The target was a bacterial hydrolase: MPQIAYIDVDDTLVRSVGTKRIPMVGTIAHVRKMKEAGWVLYCWSSGGGDYAKDSAKELGIEECFVGFLPKPEVMIDDVSPEKWRTLTVIHPAEIK

The starting minibinder had this sequence: DVVDVVPDDITDIEYDDDGYVYIFLKIKESKLKKIKKKLKAKFGKAIFTMKAKNDVYLAYEAKDKNGDPYYVVVVIDLDADQ

In silico complex, binder last:
């Protein structure tokens, strides 16, 4: 089974410094490596799926993702995400 | 503590605790190739480049005095009209 990852936009792929929206190049490079390694990648944002897609396009990595999603406000699932056995959460600061 | 870059056109330098240094330049478009040459001489080949409207982003890997890696992101505001 292919490995699946969800990649955030704000403070993950881009960050605001002053008035500029600046690429987080460490994360971007990691996304490209995951795609090359066969990961199935989704990009998601609380700003919505269109915002996620536009951001990835601007950063030159739109083709790395199979889908673009809003982040949910409600999730209906019998198991809470913190109890999912297969989920690993990586903070962008851990990526060098 | 900060690796100096091209000194003539720097408008700001900002630091982030997660290994990023941001160097802001404002230059005329005709000067861009010269600036890229100076940056390559100082930091090596760019690991990421992007142009968005009037901004050019160039990113480099660098090492601090302890040999620890960090990113230098040069944010260039191009002044296209003169």
């Amino acid at each position: 089974m292919p490995q699946i990852a969800y990649i955030d936009v704000d403070d993950t792929l881009v960050r605001s410094v002053g008035t500029k929206r600046i690429p987080m190049v460490g994360t971007i490079a990691h996304v490209r490596k995951m795609k090359e390694a066969g990961w199935v990648l989704y990009c998601w944002s609380s700003g919505g799926g269109d915002y996620a897609k536009d951001s990835a396009k601007e950063l030159g990595i739109e083709e790395c993702f199979v889908g673009f999603l809003p982040k949910p406000e409600v999730m209906i699932d019998d198991v809470s995400p913190e109890k999912w056995r297969t989920l690993t959460v990586i903070h962008p600061a851990e990526i060098k | 503590d900060v690796v100096d870059v091209v000194p003539d056109d720097i408008t700001d330098i900002e630091y982030d605790d997660d290994g990023y240094v941001y160097i802001f330049l404002k230059i005329k478009e005709s000067k861009l190739k010269k600036i890229k040459k100076k940056l390559k001489a100082k930091f090596g080949k760019a690991i990421f480049t992007m142009k968005a409207k009037n901004d050019v982003y160039l990113a480099y890997e660098a090492k601090d005095k302890n040999g620890d890696p960090y990113y230098v992101v040069v944010v260039i505001d191009l002044d296209a009209d003169q």

All structures and effects described here came from computational prediction, not measurement, and real binding may differ.

## Round 1

The replacement p.Phe48Ile was predicted to impair binding severely. On the binder's third strand, Phe48 had rested against the target's Pro23, Val25 and Ile28, but with isoleucine no reliable complex emerged. Being hydrophobic was apparently not enough: the shorter, branched side chain probably could not cover this patch as the ring had.

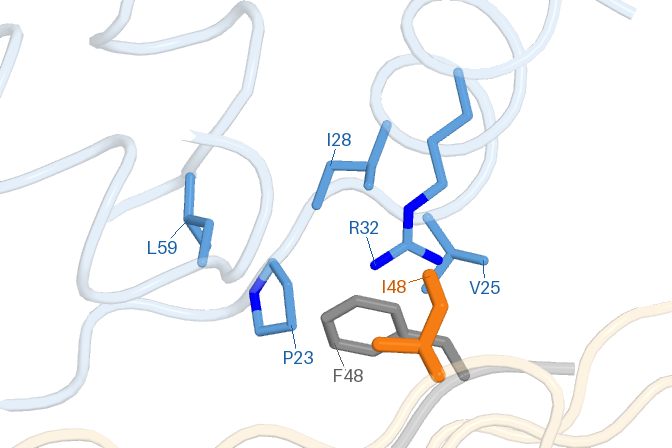
The site of p.Phe48Ile near target Pro23, Val25 and Ile28, with the old side chain gray, the new one orange and target residues blue. In every panel, a dashed line is a polar contact in that particular model; the text goes by what most predictions agree on, which may be fewer bonds.

## Round 2

With p.Asp18Thr + p.Phe48Leu + p.Tyr71Leu, the modelled interface deteriorated sharply, leaving no trustworthy binding arrangement. The binder gave up the loop residue Asp18, which had formed a salt bridge to target Arg15, and two rings that had lain against target Val25. Losing Phe48 may have hurt again, but the three effects could not be separated.

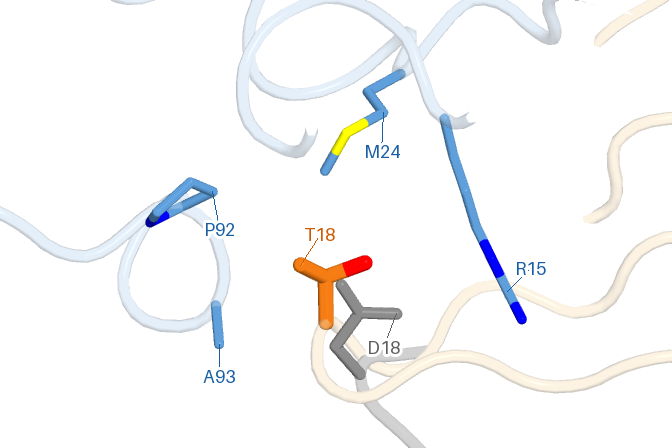
The replacement p.Asp18Thr beside target Arg15 and Ala93.

## Round 3

The variant p.Asp16Gly + p.Tyr20Lys + p.Tyr57Trp was expected to be a much weaker binder and could not be placed with confidence. In the parent sequence, Asp16 paired with target Arg15, Tyr20 hydrogen-bonded to the backbone of target Val25 and Gly26, and Tyr57 lay on target Ile22 and Pro23. The missing charge, the flexible lysine or the bulkier tryptophan could each have been responsible.

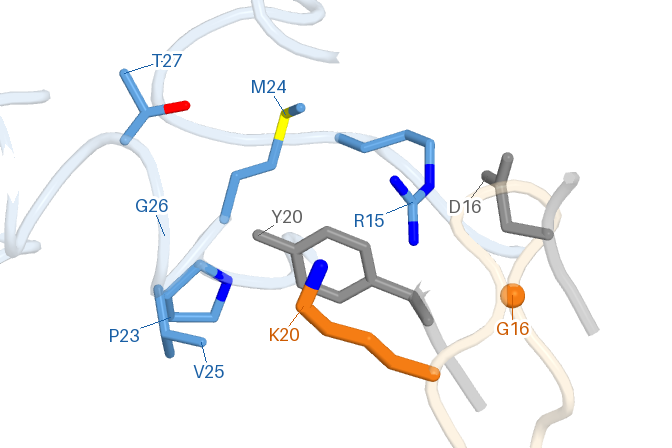
The replacements p.Tyr20Lys and p.Asp16Gly with target Arg15, Met24, Val25 and Gly26.

## Round 4

The pair p.Phe48Tyr + p.Tyr57Phe was predicted to improve binding and became the parent sequence. Both rings kept their hydrophobic partners, while the hydroxyl of Tyr48 added a hydrogen bond to the backbone of target Leu59. That bond was a plausible source of the gain, although removing the hydroxyl at binder position 57 may also have contributed.

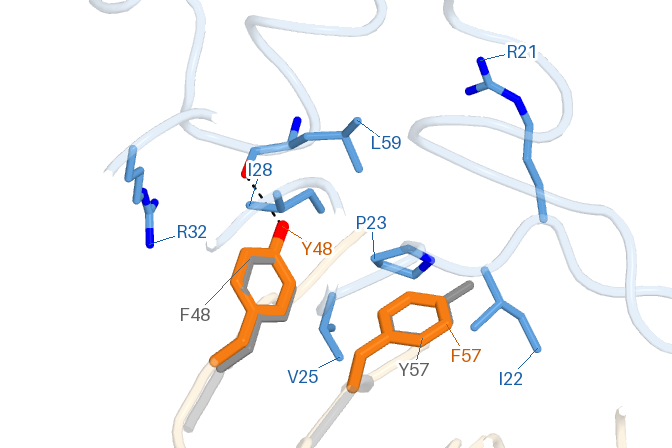
The replacements p.Phe48Tyr and p.Tyr57Phe among target Ile22, Pro23, Val25, Ile28 and Leu59.

## Round 5

Introducing p.Ile47Val + p.Val75Leu gave a far poorer predicted binder, with no dependable pose. The binder's Ile47 had only grazed target Val25, and its Val75 had sat against target Ile22. These modest contacts hardly explained so large a loss, though the strands may have needed those exact side-chain shapes.

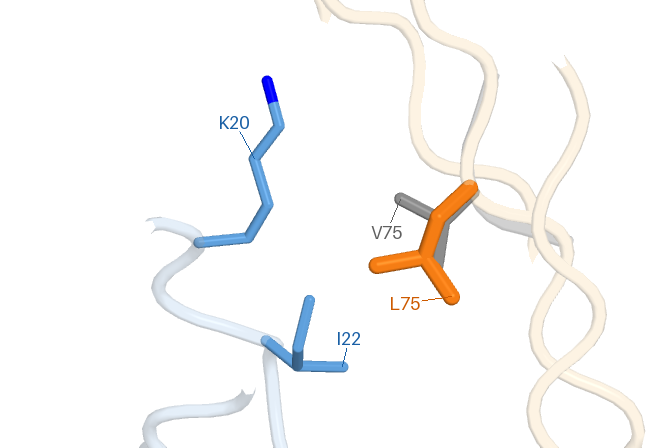
The replacement p.Val75Leu near target Lys20 and Ile22.

## Round 6

Together, p.Asp16Glu + p.Asp55Ser were expected to hurt. Glu16 retained its charge but scarcely reached target Arg15, and Ser55 offered target Lys20 a hydrogen bond in place of a salt bridge. Losing both ion pairs suggested that the position of a charge mattered as well as its sign.

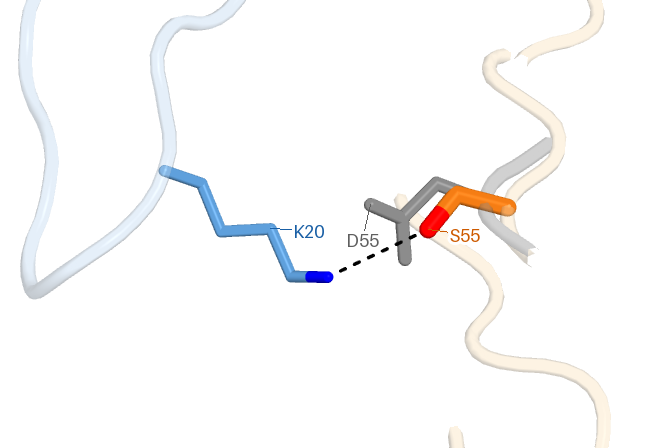
The replacement p.Asp55Ser beside target Lys20.

## Round 7

The modelled interface deteriorated with p.Gly19Gln + p.Tyr20Glu. On the binder's second strand, Gln19 made only glancing contacts. Glu20 kept the backbone hydrogen bond to target Gly26 but lost the one to Val25, along with the ring's packing on target Met24. The binder's Asp18 also parted from target Arg15, so the disturbance seemed to spread.

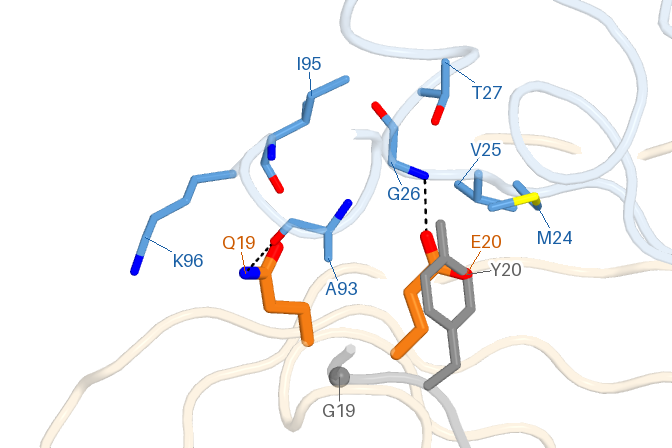
The replacements p.Tyr20Glu and p.Gly19Gln with target Met24, Val25, Gly26 and Lys96.

## Round 8

On its own, p.Tyr71Phe left predicted binding essentially unchanged and was not kept. Either ring on the binder's fifth strand lay against target Val25, Gly26 and Lys96, so the hydroxyl appeared dispensable.

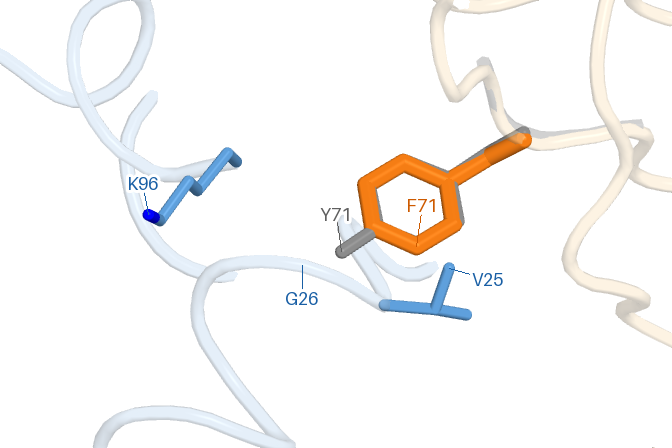
The replacement p.Tyr71Phe against target Val25, Gly26 and Lys96.

## Round 9

The replacement p.Asp77Glu was expected neither to help nor to hurt, and the parent sequence stayed. The longer side chain turned a marginal contact with target Lys20 into a salt bridge. Perhaps that added little because the binder's Asp55 already paired with this lysine.

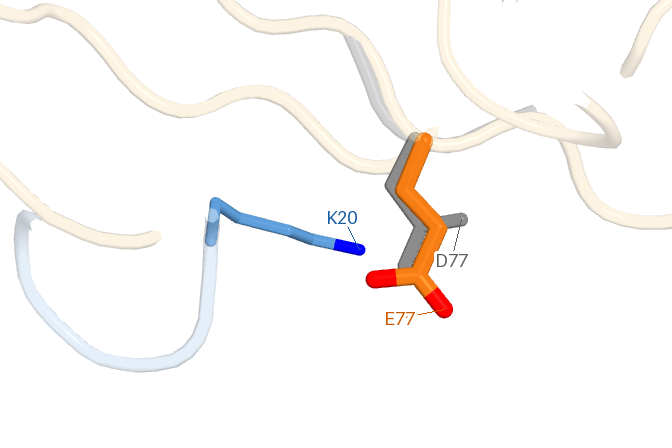
The replacement p.Asp77Glu beside target Lys20.

## Round 10

Combining p.Asp18Tyr + p.Lys53Gly + p.Tyr71Phe produced a better predicted binder, and all three were carried forward. Tyr18 traded a salt bridge for broader packing on target Arg15, His91, Pro92 and Ala93, plus a hydrogen bond to the backbone of target Asp11. The binder's Phe71 kept the old contacts and had been neutral alone, while its position 53 had no lasting partner. This pointed to Tyr18, although an effect of glycine on its loop could not be excluded.

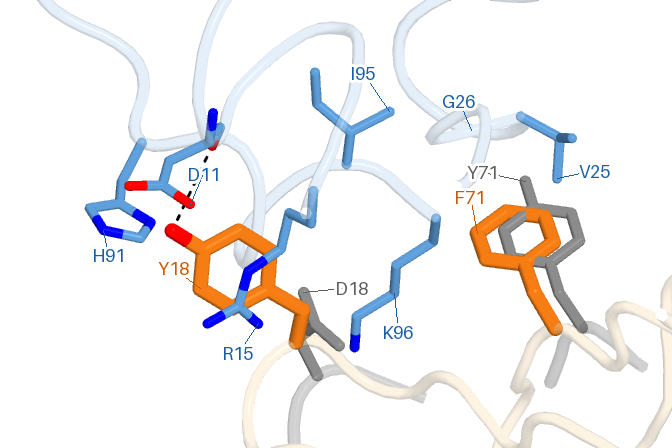
The replacements p.Asp18Tyr and p.Tyr71Phe with target Asp11, Arg15, Val25, Gly26, His91 and Lys96.

## Round 11

A large drop in predicted binding followed p.Phe24Met + p.Ala59Arg, and no convincing complex remained. The binder's Phe24 had covered target Val17 and Lys20, and its small Ala59 had faced target Val25. A long, charged arginine probably suited that hydrophobic spot badly, but losing the ring could also have mattered.

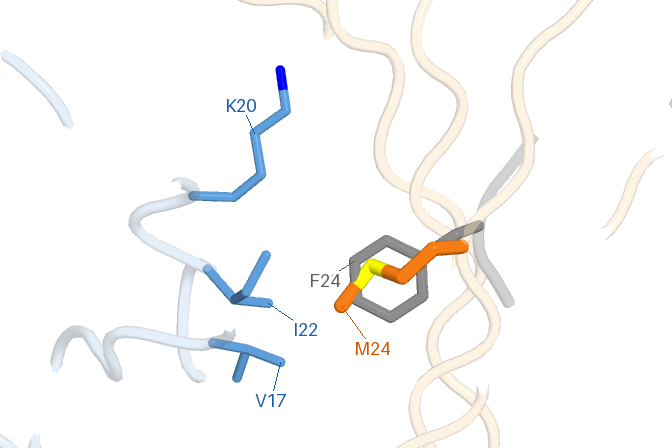
The replacement p.Phe24Met near target Val17, Lys20 and Ile22.

## Round 12

The set p.Tyr48Gln + p.Met50Ser + p.Val73Leu was predicted to impair binding greatly. Gln48 held on to target Val25 alone, losing Pro23, Ile28 and the hydrogen bond to Leu59. Ser50 barely reached target Pro23, whereas methionine had packed against it and against Glu58 and Leu59. The binder's Leu73 shifted from target Ile22 to Val25. Smaller polar side chains had probably left the hydrophobic patch poorly covered.

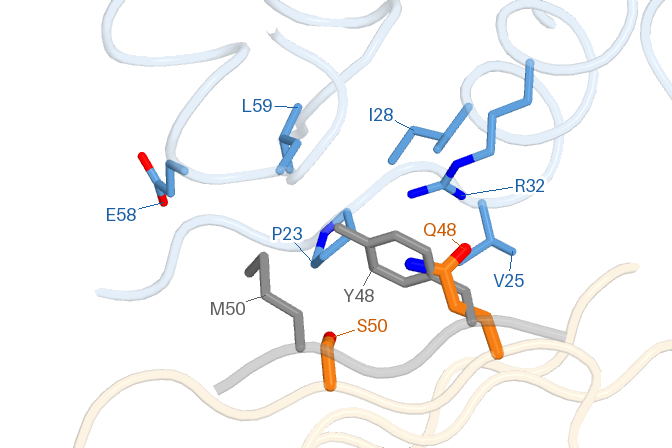
The replacements p.Tyr48Gln and p.Met50Ser facing target Pro23, Val25, Ile28, Glu58 and Leu59.

## Round 13

With p.Asp17Phe + p.Asp77Gly, the design was expected to be a weaker binder. The two aspartates had only brushed target Arg15 and Lys20, respectively, and neither new residue found a firm partner. The binder's Tyr18 also lost its hydrogen bond to target Asp11. A rearranged loop, or less negative charge near those basic residues, might have explained the decline.

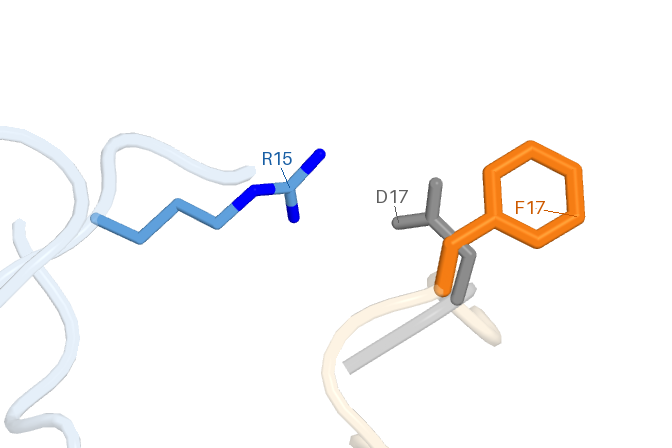
The replacement p.Asp17Phe near target Arg15.

## Round 14

The modelled interface improved with p.Ala59Gly, which entered the parent sequence. Removing a methyl group from the binder's fourth strand reduced its direct contact with target Val25, yet the binder's Val73 now packed on that valine. The extra room may have let the surfaces settle together more closely.

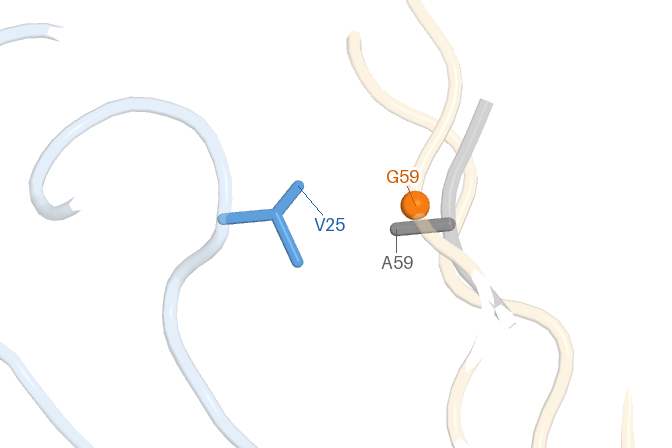
The replacement p.Ala59Gly opposite target Val25.

## Round 15

The variant p.Leu25Ala + p.Lys34Thr + p.Ala52Lys was a comparable predicted binder and was set aside. Binder positions 25 and 34 made no persistent contact with the target. Lys52 gained a salt bridge to target Glu58 but approached the positive target Arg21, so attraction and repulsion might have cancelled.

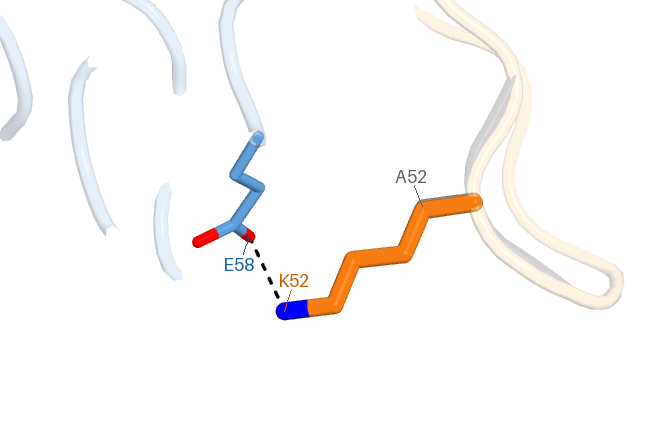
The replacement p.Ala52Lys beside target Glu58.

## Round 16

Predicted binding barely moved with p.Val3Lys + p.Lys36Ala + p.Ala52Lys, so the parent sequence stood. Binder positions 3 and 36 had no stable target partners. Lys52 again paired with target Glu58, now without the close approach to Arg21, while the binder's Phe24 lost its packing on target Lys20. Repulsion alone therefore seemed an insufficient explanation; this salt bridge may simply have been worth little.

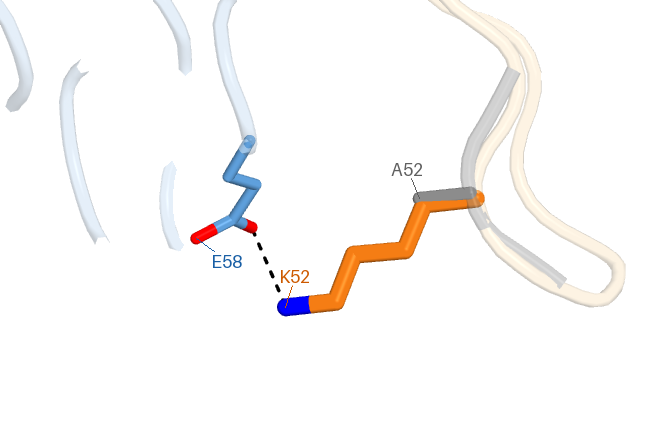
The replacement p.Ala52Lys with target Glu58.

## The design and its target

The best design came from round 14 and carried p.Asp18Tyr + p.Phe48Tyr + p.Lys53Gly + p.Tyr57Phe + p.Ala59Gly + p.Tyr71Phe. It was expected to be a much stronger binder than the starting design, and its interface was modelled with confidence.

Its sequence was: DVVDVVPDDITDIEYDDYGYVYIFLKIKESKLKKIKKKLKAKFGKAIYTMKAGNDVFLGYEAKDKNGDPYFVVVVIDLDADQ

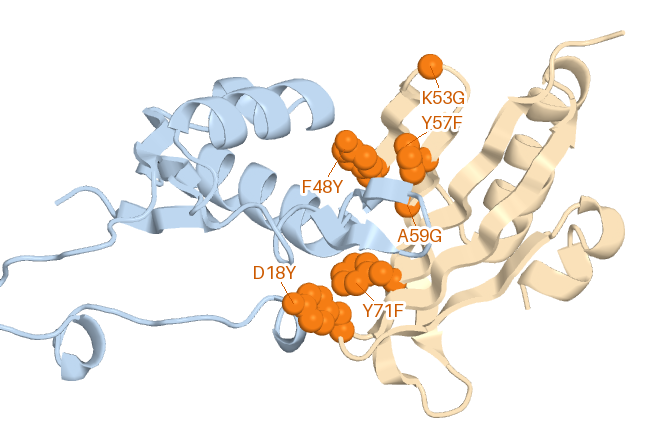
The final complex, with the target pale blue, the binder pale orange and side chains that differ from the start shown as orange spheres.

The predictions favored a hydrophobic, largely aromatic sheet over the target's Val17 and its stretch from Ile22 to Ile28. On the binder, that meant rings at positions 20, 22, 24, 48, 57 and 71, supported by Ile47, Met50, Val73 and Val75, with glycine leaving room at 59. Tyrosine suited binder positions 18, 20 and 48, where it combined packing with hydrogen bonds to the target backbone, while phenylalanine sufficed at 57 and 71. Aspartates at binder positions 16 and 17 met target Arg15, and another at 55 met target Lys20.

The predictions argued against losing the ring at binder position 48 and, less certainly because the replacements came in groups, against stripping those aspartates, replacing Tyr20 with a charged residue, reshaping Ile47 and Val75, or putting bulk at 59. Extra salt bridges from binder positions 52 and 77 brought no evident gain in predicted binding.